# Designing a minibinder against a bacterial phosphonate transporter

The target is a bacterial phosphonate transporter, possibly a single domain of it.

Target sequence: MEAEEEKKEDLVHCIYTSASTIEFTPEDITELLEKARRNNDKLGVSGMLLYDEGSFFQVLEGDPQVVARLLKTIQNDKRHDKVVKIIYEDIEERDFSEWTMGYSGASRSDLQSIDGLNDFFQTNNTFVELDEGRAKKLLSAFKDGKWRTSIN

Starting binder: NEALEEYIRALRTARFDSPAREANFRFSVLPLIFRELRKMPKDSPARREAARRVLEVLEPFDDPNTREAKANLRRMLQ

Predicted starting complex, target first:
């Protein structure tokens, strides 16, 4: 009986939200993403980011210690306020492995179309009000394409 | 692979009223495509052919999400 041993990477994902301390223009978002992509590439981190009406939703995937350190760096960034770590858990595989930081410019109406989140985004809520259950629904929608799969 | 064929068809045929909405749609599909590619044997001819087909569809686009996807697809072809 032989099974070739495969190396398993110790992986976590961290889902966090934050409020922006400034109004981000499209150019500000572009610059933020370029910096994040370079840094994440060096660190072996993958993930995605959403921005909507003054708040961020971010997913970081990678080595547990690297992700924890990166979160501290983000918490100290002057452009972020009220960083809330919603989820930090072991995962077996990355969901956004091909992106150092994927970005969706989904509108609020796009977010409202996500099953289980319609009422949440119809009010004045921002990402910082997400509870764990809603954060998981939002992640699922973007990793599984559920917010746009019905266009056919 | 039926799922992969459906995703490739979606990339080819979906139309939106702006390049930004098209880019968002591509990002909603691409994680699923790469998940299917990762299920295929590494370095197999089938995986390389699937990657080539996806790359062909993505070639005209240059938004940052698609650019990273193309780089990864090209790596699979090396």

All structures and binding effects here are computed predictions, not laboratory measurements.

## Binder helices 2 and 4

Step 1 puts R38Q and E68V into the starting binder, and predicted affinity decreases sharply. Binder Arg38 had a salt bridge with target Glu98, while binder Glu68 paired with target Arg37 and hydrogen-bonded to target Thr100. Neither replacement is charged, which may explain the loss, but the variant cannot be placed reliably. It is discarded.

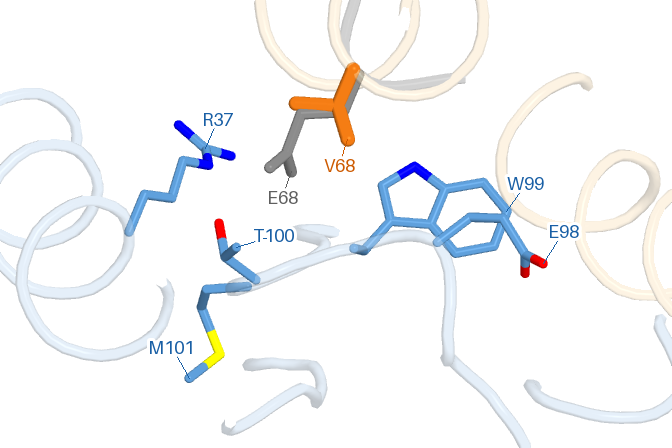
E68V laid onto the earlier design's pose near target Arg37 and Thr100, with the old side chain gray, the new one orange and target residues blue. In every panel, a dashed line is a polar contact in that particular model; the discussion ignores those that don't recur across predictions.

In step 2, R21N and F25I make the modelled interaction weaker. Binder Asn21 gives up the salt bridge to target Asp110, and binder Ile25 rests on target Ile151 instead of Arg148. Binder Asn24 also loses its hydrogen bond to target Gly105. The starting design stays.

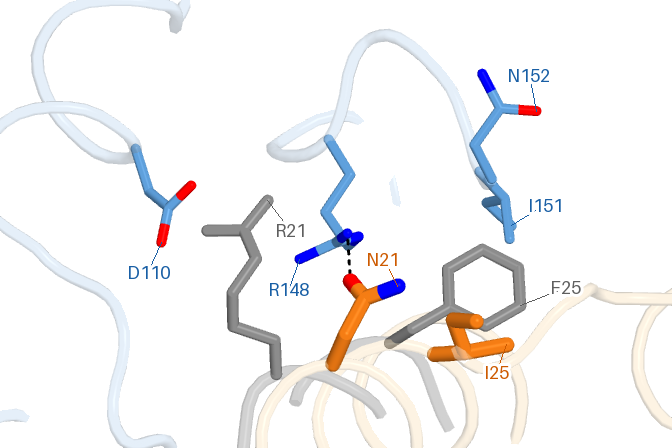
F25I and R21N with target Asp110, Arg148 and Ile151.

Step 3 combines A14G, F25W and P31S, and predicted affinity decreases greatly. Binder position 14 had hardly any contact, and Trp25 reaches both Arg148 and Ile151 on the target. Binder Ser31 trades proline's packing against target Phe96 and Trp99 for a hydrogen bond to Trp99, plausibly a poor exchange on an aromatic surface. None is kept.

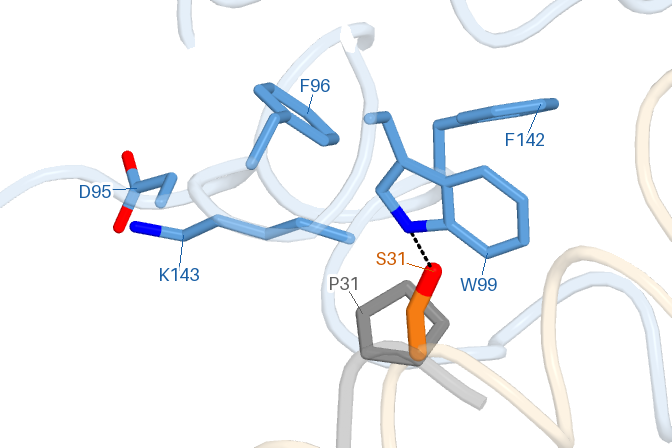
P31S beside target Phe96 and Trp99.

With A10G and N72Q in step 4, the modelled interaction gets weaker, and both are dropped. Binder Gln72 still lies against target Glu98 but loses the hydrogen bond to its backbone. Binder position 10 has no stable target contact either way, though glycine could loosen helix 1. The contacts leave the cause open.

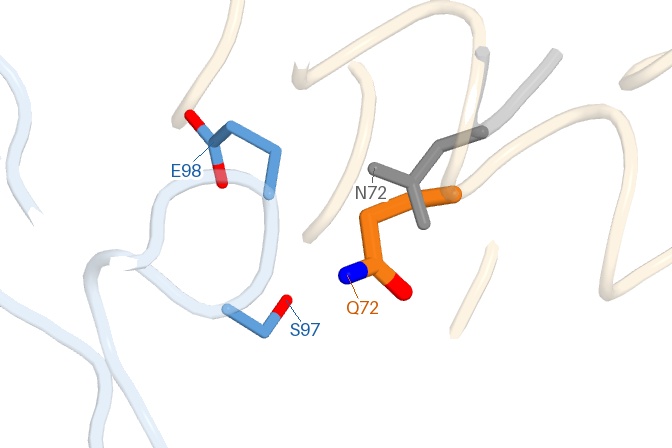
N72Q next to target Ser97 and Glu98.

Step 5 tries L30F, F34A and N65Y; predicted affinity decreases steeply, and no dependable pose emerges. Binder Leu30, Phe34 and Asn65 all touched target Trp99, and Asn65 also hydrogen-bonded to the backbone of target Tyr103. Resizing all three may spoil the fit around the tryptophan. The starting binder remains the best design so far.

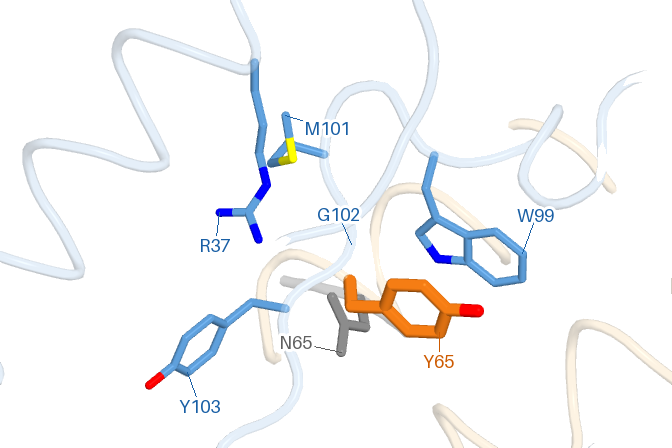
N65Y laid onto the earlier design's pose near target Trp99 and Tyr103.

## Around target residues 143 to 149

Step 6 introduces F25R and L32G, and predicted affinity increases. Binder Arg25 stays against target Arg148 despite their like charges, while binder Gly32 only grazes target Asp144, where leucine had packed. Binder Tyr7 now hydrogen-bonds to the Asp144 backbone and contacts target Lys146 and Thr149. Removing the leucine may let helix 1 approach, though neither mutation is tested alone. Both are carried forward in the best design so far.

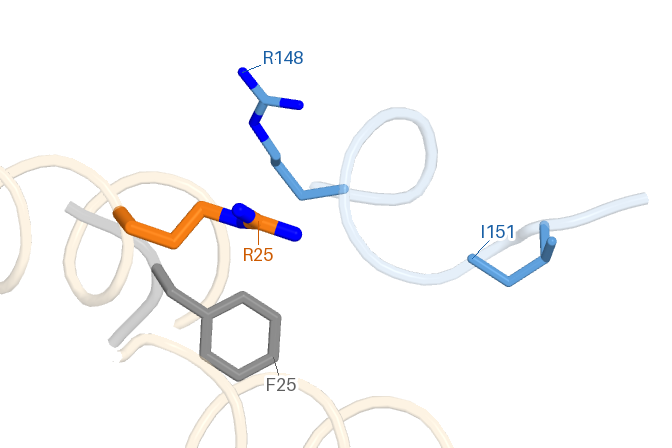
F25R with target Arg148 and Ile151.

G32L, P64F and E68Q in step 7 leave the modelled interaction much weaker. Binder Phe64 adds packing on target Leu33 and Glu34, and binder Gln68 keeps the hydrogen bonds to target Thr100. However, as binder Leu32 returns to target Asp144, the contacts binder Tyr7 had just gained disappear, consistent with bulk at 32 obstructing helix 1. The variant is set aside.

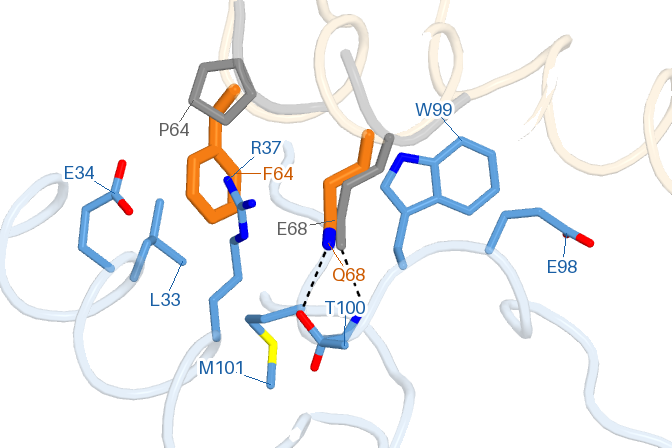
E68Q and P64F near target Leu33, Glu34, Arg37 and Thr100.

Step 8 brings Y7N, R9L and E68H, with a large decrease in predicted affinity. Binder Tyr7, Arg9 and Glu68 had hydrogen-bonded to target Asp144, Thr149 and Thr100, respectively. Disturbing both helices 1 and 4 may be too much, but the pose is too uncertain to tell. None is retained.

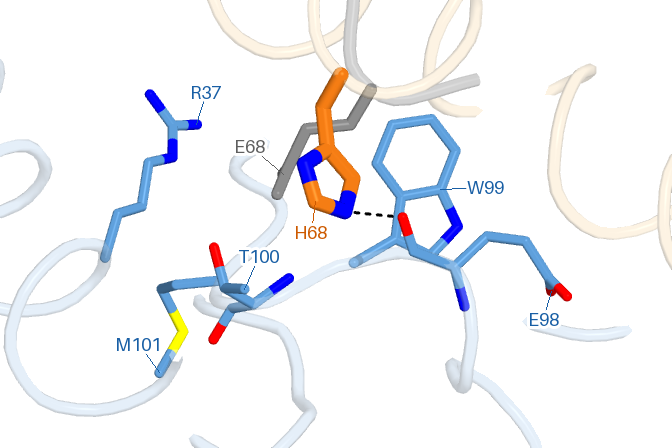
E68H near target Trp99 and Thr100.

After Y7I and L30Y in step 9, the modelled interaction is far weaker. Binder Tyr30 covers target Trp99 as leucine did, but binder Ile7 makes no lasting target contact, and binder Ala10 leaves target Thr149. Disengagement of helix 1 is a plausible cause. The step 6 design stands.

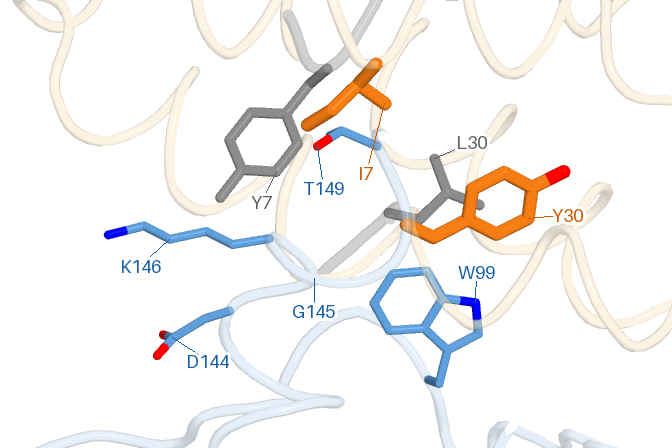
Y7I and L30Y with target Trp99, Asp144, Lys146 and Thr149.

Step 10 tests A10Q, N24Q and R38Y, and predicted affinity decreases substantially. Binder Gln24 exchanges a backbone hydrogen bond with target Gly105 for a bond to target Asp110. Binder Tyr38 replaces the salt bridge to target Glu98 with a hydrogen bond. Binder Gln10 and Tyr7 both come off target Thr149. The new contacts apparently cannot compensate, and the mutations are dropped.

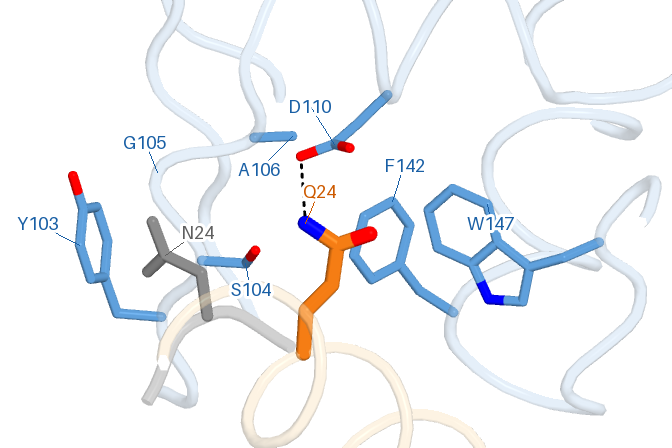
N24Q among target Ser104, Gly105, Asp110 and Trp147.

In step 11, R25L and F27L make the modelled interaction much weaker. Binder Leu25 loses touch with target Arg148. Binder Phe27 had spanned target Met48, Phe96, Trp99, Gly102 and Tyr103; leucine misses the first two, so it probably underfills this hydrophobic patch. Neither is kept.

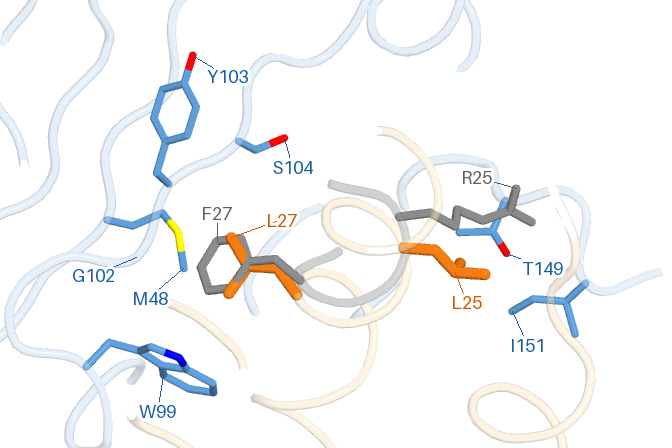
F27L and R25L with target Met48, Trp99, Tyr103 and Ile151.

Step 12 makes E6L, Y7L and R25Y, and predicted affinity increases. Binder Leu6 packs against target Thr149, which glutamate only brushed. Binder Leu7 loses tyrosine's hydrogen bond but sits on target Gly145 and Thr149. Binder Tyr25 keeps the contact with target Arg148 without the like charge. Added nonpolar packing and less repulsion could both contribute. All three join the best design so far.

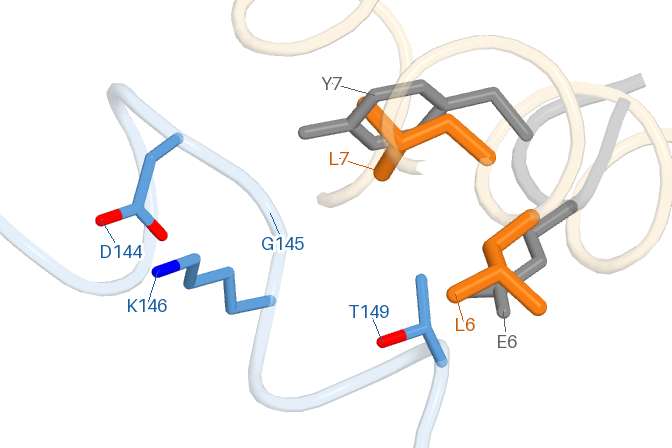
Y7L and E6L beside target Gly145 and Thr149.

## The target's aromatic patch and its rim

With F27Y, R35G and E68Q in step 13, predicted affinity decreases sharply, and no trustworthy pose is found. Binder position 27 gains a hydroxyl in hydrophobic surroundings. Binder Gly35 cannot keep arginine's salt bridge to target Asp95, and binder position 68 loses its charge near target Thr100. Any of these could matter, and all are discarded.

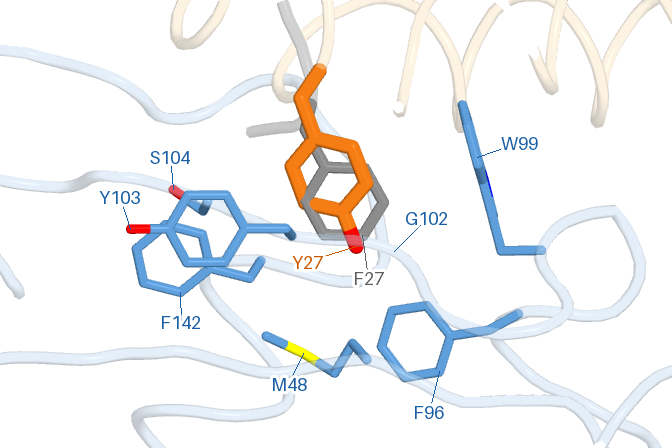
F27Y among target Met48, Phe96, Trp99 and Phe142.

Step 14 pairs S28D with P31Q, and the modelled interaction gets far weaker. Binder Asp28 forms a salt bridge with target Arg148 but leaves target Trp147. Binder Gln31 hydrogen-bonds to target Asp95, Trp99 and Lys143. Yet binder Phe27 slips off target Phe96, and helix 1 loses packing. The polar bonds may not repay the cost of shedding water and shifting the fit, and the pair is dropped.

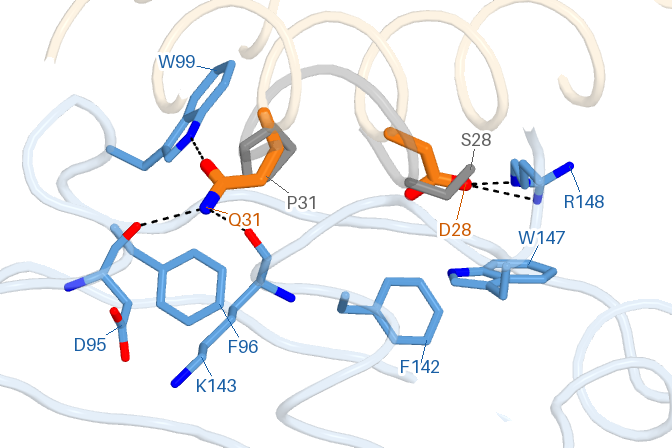
P31Q and S28D near target Asp95, Trp99, Lys143 and Arg148.

Predicted affinity decreases greatly with L7V, F27W and P31A in step 15. Binder Trp27 retains most of phenylalanine's partners but loses target Tyr103. Binder Ala31 keeps only target Trp99, and binder Val7 no longer holds target Gly145 or Thr149. The smaller side chains at 7 and 31 probably leave gaps. The best design so far is unchanged.

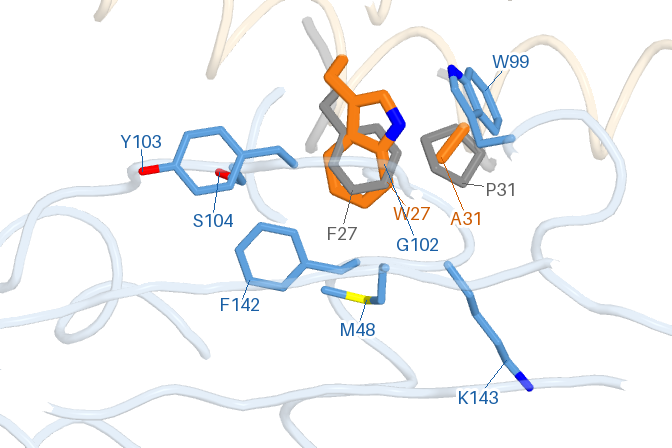
F27W and P31A with target Trp99, Tyr103, Phe142 and Lys143.

Step 16 applies G32M and N72Y, giving a much weaker modelled interaction. Binder Tyr72 loses the hydrogen bond to target Glu98. Binder Met32 trades glycine's backbone bond with target Lys143 for packing on target Asp144 and Gly145, while binder Leu6 and Leu7 lose their contacts. As with leucine, a bulky residue at 32 seems to displace helix 1. Neither mutation is adopted.

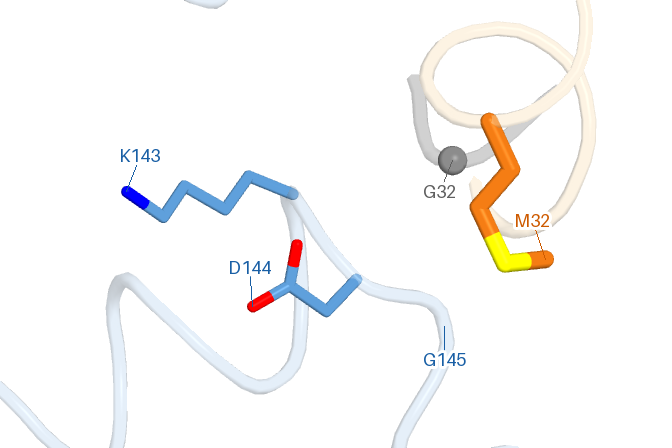
G32M against target Lys143, Asp144 and Gly145.

S28Q and N72S in step 17 leave predicted affinity about the same. Binder Gln28 preserves serine's contacts with target Phe142, Trp147 and Arg148 and adds a hydrogen bond to target Ser104. Binder Ser72 loses the bond to target Glu98. The effects may cancel, or both may be small. The step 12 design stays.

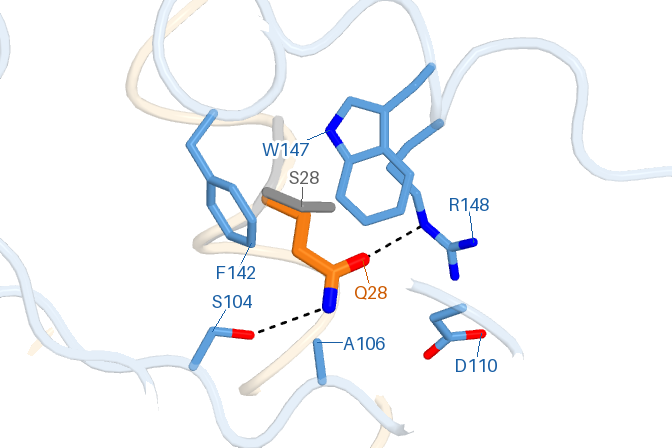
S28Q among target Ser104, Phe142, Trp147 and Arg148.

Step 18 makes N24D and F27A, and the modelled interaction gets far weaker. Binder Asp24 preserves the hydrogen bond to target Gly105. Binder Ala27, however, touches only target Ser104, abandoning the whole patch that phenylalanine covered. That vacancy is the likelier cause, and neither mutation is kept.

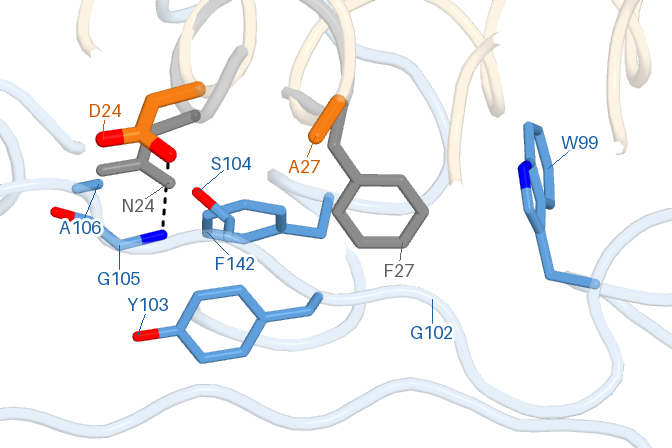
F27A and N24D with target Trp99, Ser104, Gly105 and Phe142.

## The interface as a whole

The best design overall comes from step 12 and differs from the start by E6L, Y7L, F25Y and L32G. Its predicted affinity is much higher, and its interface is modelled with confidence.

Final binder: NEALELLIRALRTARFDSPAREANYRFSVLPGIFRELRKMPKDSPARREAARRVLEVLEPFDDPNTREAKANLRRMLQ

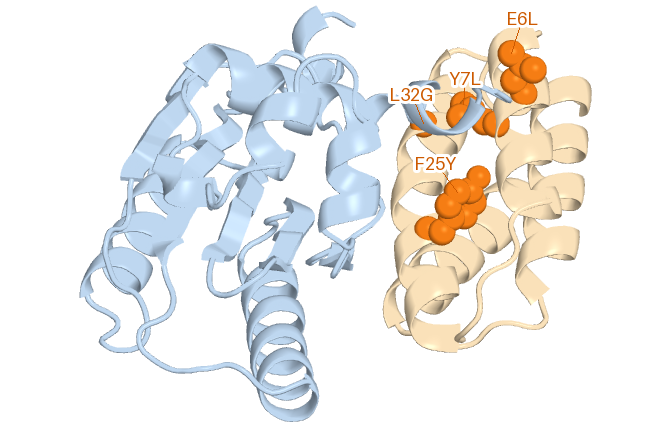
The final complex, with the target pale blue, the binder pale orange and the side chains that differ from the start as orange spheres.

Because mutations came in groups, preferences at single positions are inferences. The predictions favor a hydrophobic center, with binder Phe27 on target Met48, Phe96, Trp99, Tyr103 and Phe142, and binder Leu30, Pro31 and Phe34 around target Trp99. Beside it, they favor glycine at binder position 32, leucines at 6 and 7 against target Thr149, and tyrosine at 25 against target Arg148.

At the rim, they favor keeping polar partners: binder Asn24 for target Gly105, Arg35 for target Asp95, Arg38 for target Glu98, Asn65 for the target's Trp99 and Tyr103 backbone, and Glu68 for target Thr100. Binder positions 28 and 72 tolerate a joint change to glutamine and serine.

The predictions argue against resizing binder Phe27, making position 31 polar, adding bulk at 32, or placing a short or β-branched side chain at 7. Extra hydrogen bonds and salt bridges are not expected to help if they cost the central packing or pull helix 1 off the target.